Nanobody mutants against a STAS domain-containing protein

Target, a STAS domain-containing protein from Betaproteobacteria: MNDRVEVSGPATVSDASTLLAEGVAALSASNLPVAEFDLTDVTIVDSSLLAVVFGWMRAAKTSGKSIRLTHLPPSFLSLAAVYDVADLLPQH

Starting nanobody binder, numbered sequentially along its chain: QVQLQESGGGLVQPGGSLRLSCAASGDVFSIILMGWYRQSPGKQRELVATIGSTGNIAHVYSVKGRFTISRENAKNAWYLQMNSLKPEDTGVYYCHAINSDFEQSWGQGTQVTVSS

All structures and binding effects here are computed, not observed.

1. Binder Gly52 in CDR2 grazes target Thr18, and binder Ala58 rests against target Val7. Which way do Gly52Leu and Ala58Asn together shift affinity? Prediction: sharply downward. No reliable binding arrangement emerges. Leucine may crowd the space at glycine, or polar asparagine may suit valine poorly.

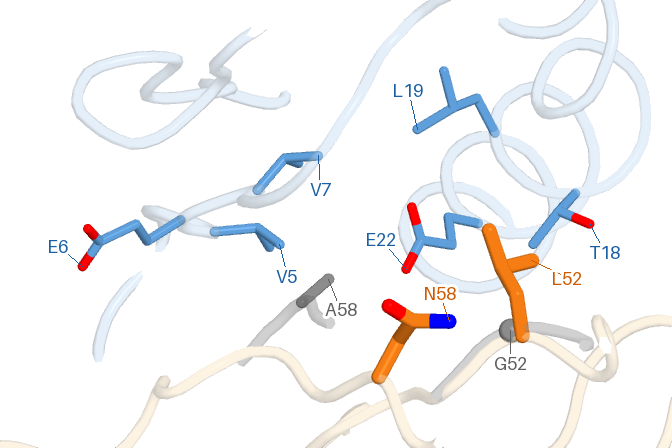
Gly52Leu and Ala58Asn, overlaid on the earlier pose near target Val7 and Thr18, with old side chains gray, new ones orange and target residues blue. Throughout, dashed lines are the polar contacts of just the one model drawn; the text goes by what most predictions agree on, which may be fewer bonds.

2. Binder Phe102 in CDR3 lies against target Leu20 and Ala21. How does Phe102Leu, with Gly52Asn beside target Thr18, alter the interaction? Prediction: it is greatly diminished. The complex becomes uncertain, perhaps through lost aromatic surface or added bulk at position 52.

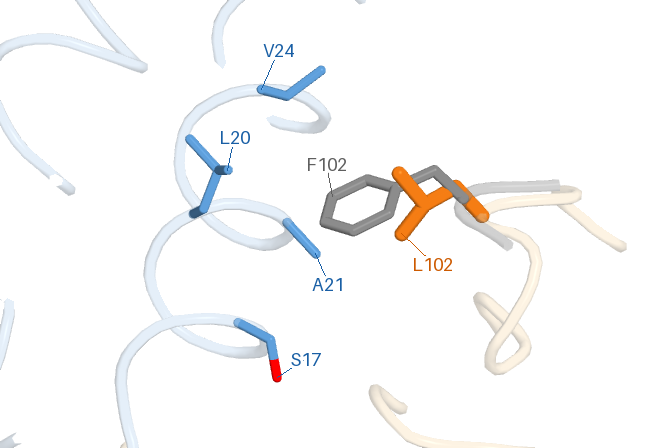
Phe102Leu near target Leu20 and Ala21.

3. Binder Leu33 in CDR1 contacts target Ala21 and Glu22, while the backbone of binder Ile57 in CDR2 hydrogen-bonds to target Ser8. Do Leu33Phe and Ile57Lys improve on the running best? Prediction: no, a large step backward. The mutant has no convincing placement. The ring may be too large, or lysine may unsettle the backbone pairing.

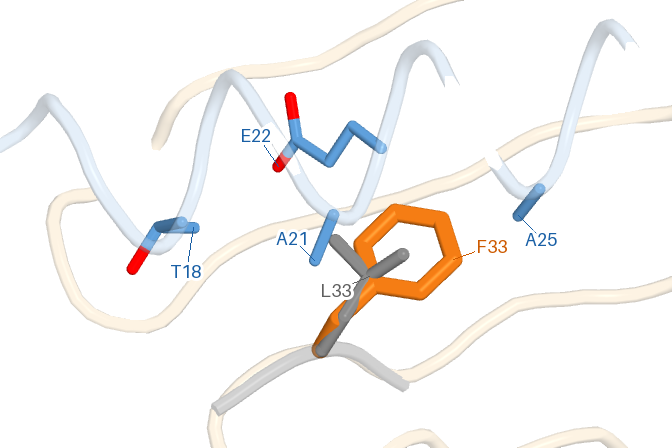
Leu33Phe near target Ala21 and Glu22.

4. Binder Ile98 in CDR3 touches target Ala21. In which direction does Ile98Leu move affinity? Prediction: steeply downward. No dependable pose remains. The two side chains are equal in size, so branching near the backbone may matter, though the contacts do not settle this.

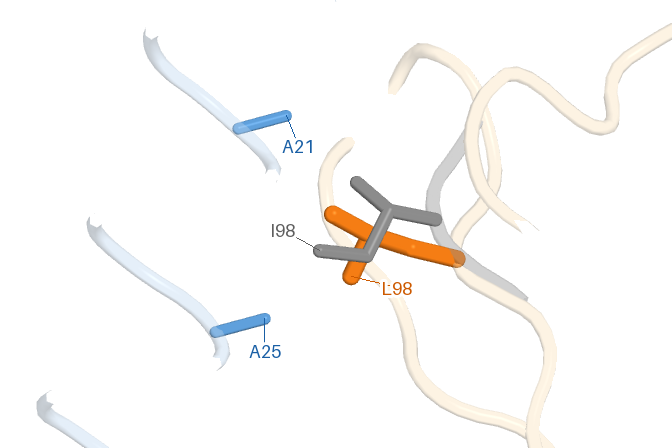
Ile98Leu near target Ala21 and Ala25.

5. Binder Ile32 in CDR1 meets target Ser17 and Ala21, and binder Ala58 meets target Val7. What do Ile32Val and Ala58Glu do to the interaction? Prediction: they weaken it greatly. The binding mode is unresolved. A negative charge beside target Val7 and Glu22 is a plausible cause, but the shorter residue 32 may contribute.

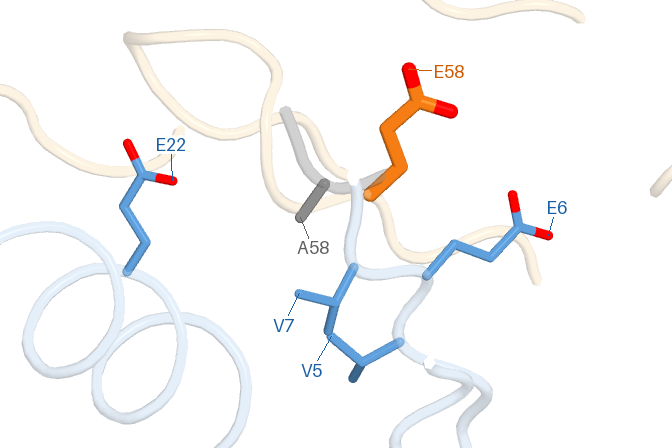
Ala58Glu near target Val7 and Glu22.

6. Binder Ile57 holds target Ser8 through its main chain. Is Ile57Thr an improvement on the running best? Prediction: no, it is far worse. The nanobody has no clear placement. Threonine offers the same backbone atoms, so the effect may be indirect, with isoleucine helping to support this stretch of CDR2.

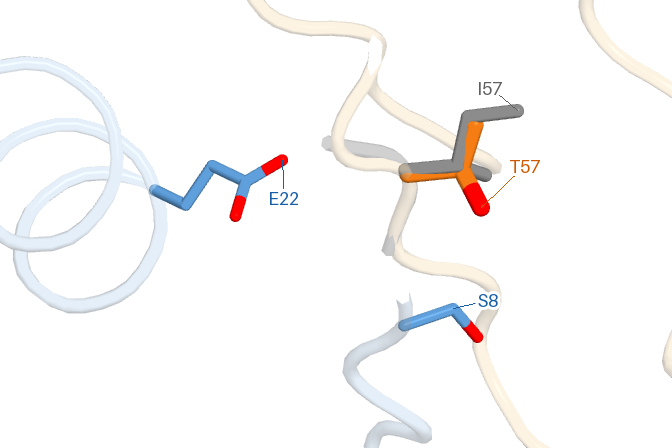
Ile57Thr near target Ser8 and Glu22.

7. Binder Leu33 contacts target Ala21 and Glu22, and binder Ala58 contacts target Val7. Which way does affinity go with Leu33Ile and Ala58Leu? Prediction: upward, and both replacements enter the running best. Ile33 keeps the same partners, while Leu58 reaches target Val5 and Glu22 as well as Val7. Better filling between the target's strand and helix may outweigh the losses: binder Ile32 leaves target Ser17 and Ala21, and binder Tyr37 loses its hydrogen bond to the target Ala25 backbone. Neither replacement can take sole credit.

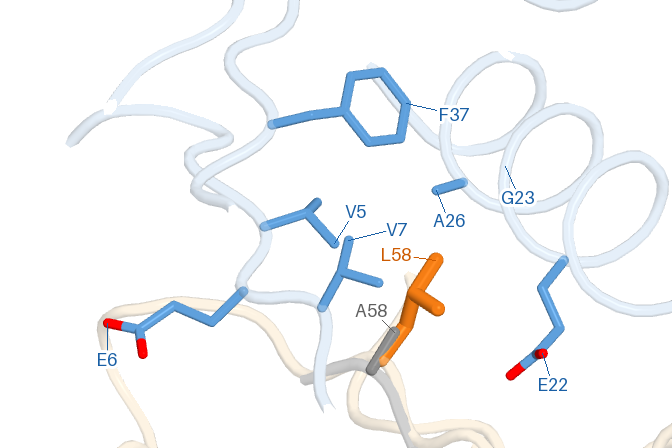
Ala58Leu near target Val5, Val7 and Glu22.

8. Binder Ile57 pairs with target Ser8, and binder Leu58 nestles against target Val5, Val7 and Glu22. How do Ile57Lys and Leu58Ala change the interaction? Prediction: it is much diminished. No trustworthy complex forms. Alanine presumably gives up the added packing, and lysine may compound the loss.

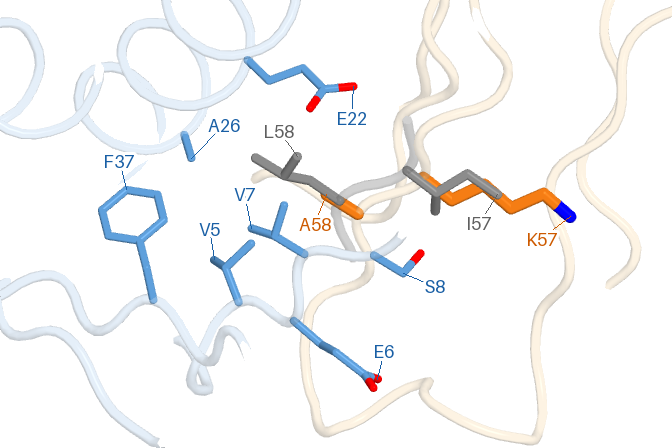
Ile57Lys and Leu58Ala near target Val5, Val7, Ser8 and Glu22.

9. Binder Asn56 hydrogen-bonds to the target backbone at Ser8 and Pro10 and touches Pro10 and Leu19; binder Ile57 also bonds to Ser8. Do Asn56His and Ile57Ser beat the running best? Prediction: no, they fall far behind. The pose is uncertain. Histidine may fit poorly, or serine may give CDR2 too little support.

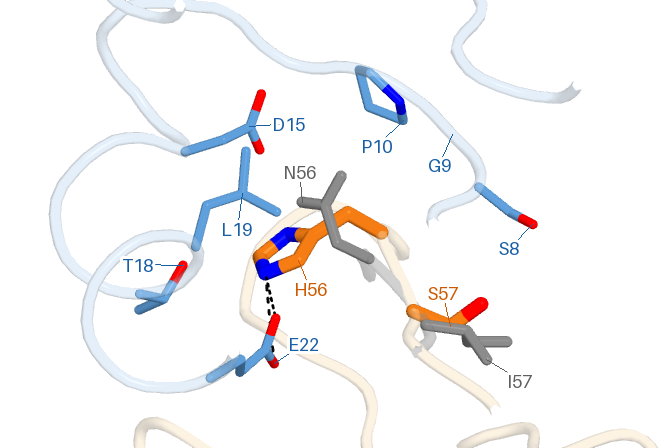
Asn56His and Ile57Ser near target Ser8, Pro10 and Leu19.

10. Binder Ser53 now only brushes target Thr18, while binder Leu58 contacts target Val5, Val7 and Glu22. Where do Ser53Thr and Leu58Asn take affinity? Prediction: far down. No credible arrangement appears. Burying a polar amide against valines is probably costly, although Thr53 cannot be ruled out.

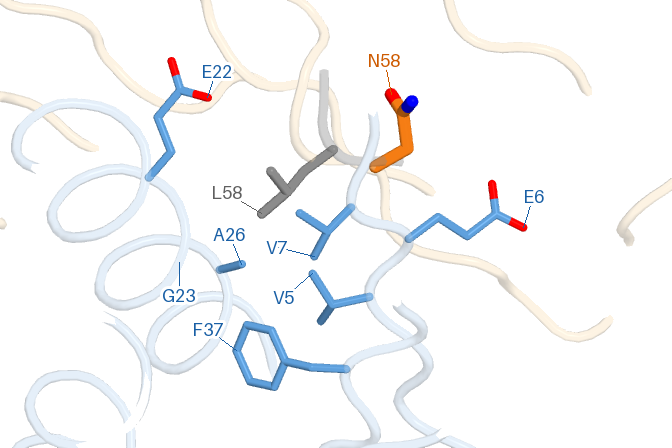
Leu58Asn near target Val5, Val7 and Glu22.

11. Binder Asn56 bonds to the target backbone at Ser8 and Pro10, and binder Ile57 pairs with Ser8. How do Asn56Val and Ile57Leu affect the interaction? Prediction: they reduce it severely. The mutant lacks a settled pose. Valine cannot make side-chain hydrogen bonds and leucine favors an extended backbone less than isoleucine does, but the pair cannot show which matters.

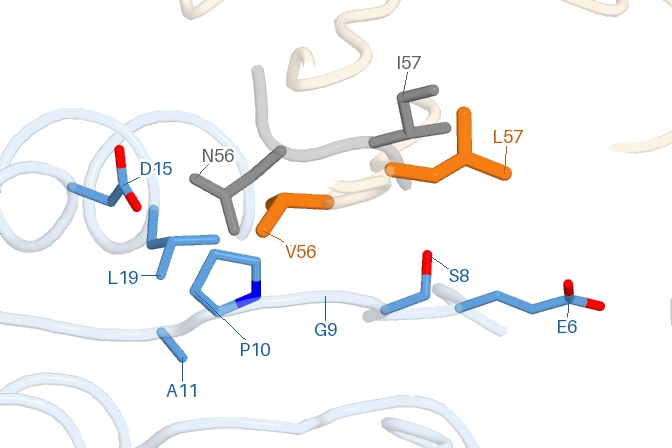
Asn56Val and Ile57Leu near target Ser8, Pro10 and Leu19.

12. Binder Leu58 sits among target Val5, Val7 and Glu22. Would Leu58Tyr improve on the running best? Prediction: no, a major setback. The placement becomes unreliable, probably because this site cannot accommodate a large, rigid ring.

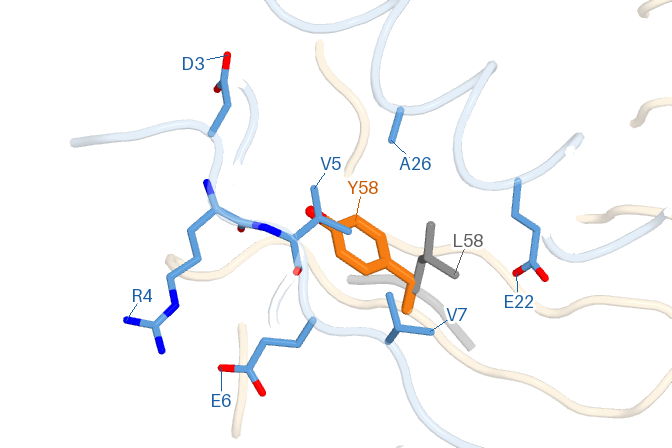
Leu58Tyr, overlaid on the earlier pose near target Val5, Val7 and Glu22.

13. With binder Leu58 against those same target residues, which way does Leu58Ile shift affinity? Prediction: upward, and Ile58 joins the running best. It still touches target Val5, Val7 and Glu22, so the contacts alone do not explain the gain. Isoleucine may fit more snugly or favor the extended backbone that runs along the target's strand.

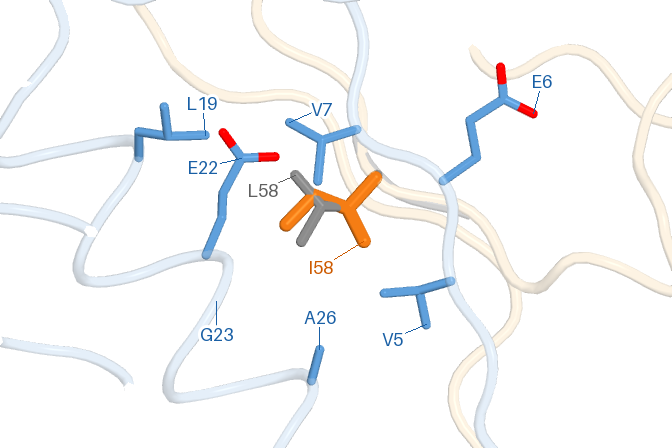
Leu58Ile near target Val5, Val7 and Glu22.

14. Binder Gly52 skims target Thr18 and Glu22. Binder His59 in CDR2 pairs backbones with target Glu6, also packing against it and making a further hydrogen bond. How do Gly52Ser and His59Met alter the interaction? Prediction: it is enhanced, and both are carried forward. Ser52 remains in light contact, and Met59 keeps only the backbone pairing. Elsewhere, binder Ile32 gains packing and binder Thr54 a hydrogen bond with target Thr18, while binder Asn56 adds a bond to the target Ser8 backbone. The loops may be seated better, through either replacement or both.

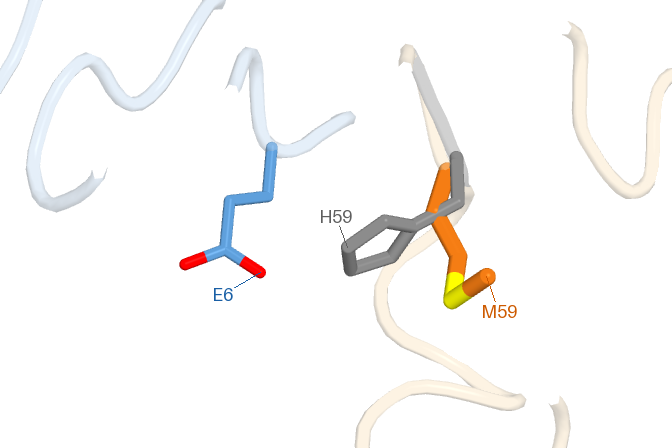
His59Met beside target Glu6.

15. Binder Ile57 pairs backbones with target Ser8, while binder Ser100 in CDR3 has no lasting target contact. Are Ile57Thr and Ser100Leu an advance on the running best? Prediction: no, a step backward. Thr57 retains the pairing and Leu100 finds no steady partner, so the contacts leave the decline unexplained.

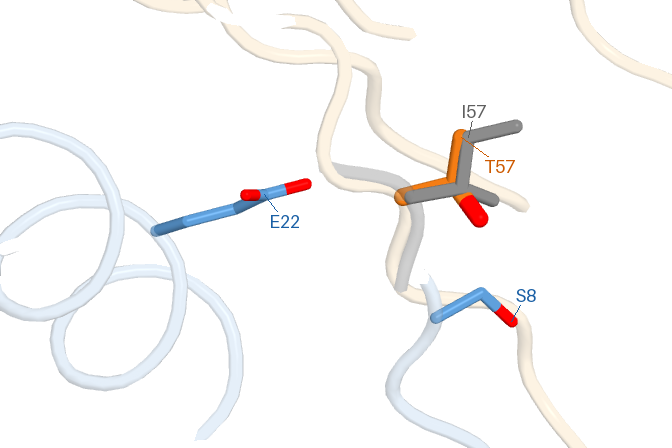
Ile57Thr near target Ser8 and Glu22, in the mutant that also carries Ser100Leu.

16. Binder Ile57 again starts out paired with target Ser8. Which way does Ile57Thr alone move affinity in the current running best? Prediction: downward, though less drastically than in mutant 6. The backbone bond survives, suggesting that isoleucine's nonpolar side chain helps indirectly. This replacement could also account for the decline in mutant 15.

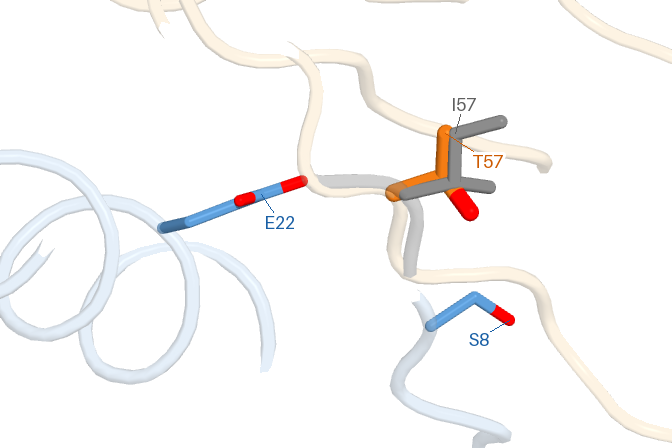
Ile57Thr alone, near target Ser8 and Glu22.

17. Binder Ile32 rests on target Thr18, and binder Asn56 bonds to the target backbone at Ser8 and Pro10 while touching Leu19. What do Ile32Pro and Asn56Val do to the interaction? Prediction: they leave it roughly unaltered, and the running best stays. Pro32 only grazes Thr18, and Val56 trades hydrogen bonds for packing on target Pro10 and Asp15. Binder Thr54 loses its bond to target Thr18, and binder Tyr61 loses packing on target Glu6 and a bond to Asp38. The new packing may offset these losses. Since valine is tolerated here, Ile57Leu becomes the likelier culprit in mutant 11, although the background differs.

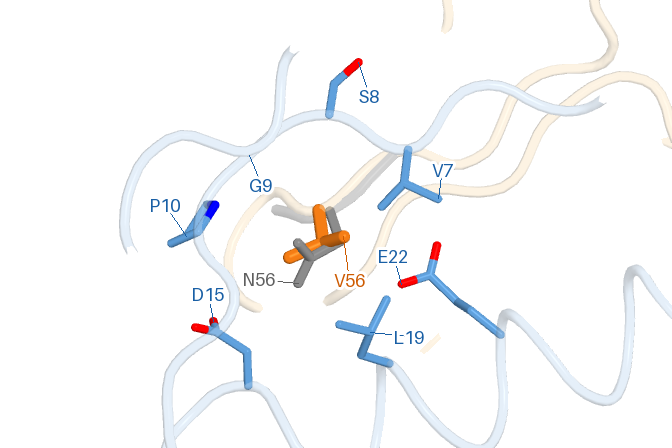
Asn56Val near target Ser8, Pro10, Asp15 and Leu19.

The best design overall is mutant 14, carrying Leu33Ile, Gly52Ser, Ala58Ile and His59Met. It is predicted to bind far better than the start, with a confidently modelled interface.

Final sequence: QVQLQESGGGLVQPGGSLRLSCAASGDVFSIIIMGWYRQSPGKQRELVATISSTGNIIMVYSVKGRFTISRENAKNAWYLQMNSLKPEDTGVYYCHAINSDFEQSWGQGTQVTVSS

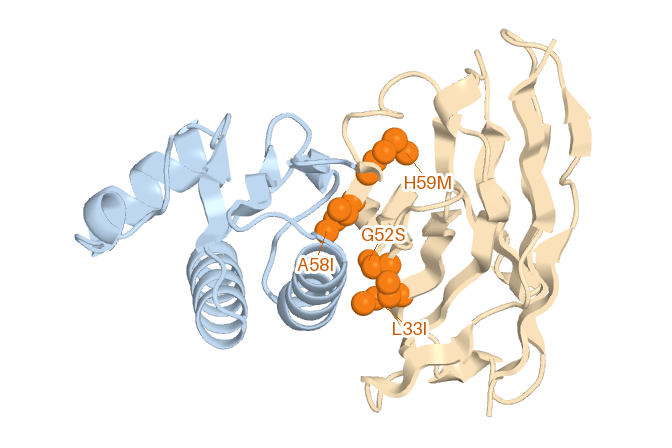
The final complex, with the target pale blue, the binder pale orange and the side chains that differ from the start as orange spheres.

What does this target want from a binder? The predictions favor an extended segment that pairs with its exposed strand: binder Ile57, Met59 and Tyr61 bond backbone to backbone with target Ser8, Glu6 and Arg4. Position 58 is best served by a medium-sized, branched hydrophobic side chain against target Val5, Val7 and Glu22, with isoleucine ahead of leucine. Position 57 also favors isoleucine, while 59 can do without histidine's side-chain bond.

Along the target's helix, the favored design places nonpolar Ile32, Ile33, Phe102 and Leu47 against target Thr18, Ala21 and Ala26. Its polar residues add hydrogen bonds: binder Thr50 to target Glu22, Thr54 to Asp15 and Thr18, Gln44 to Asn31, Tyr61 to Asp38, and Asn56 to the backbone at Ser8 and Pro10, though Asn56 appears replaceable. Binder Lys64 forms a salt bridge with target Glu6.

The predictions argue against tyrosine at binder position 58, threonine at 57 and leucine at 98. On weaker evidence from paired replacements, they also disfavor polar or charged residues at 58, other substitutes at 57, a ring at 33 and anything much larger than serine at 52.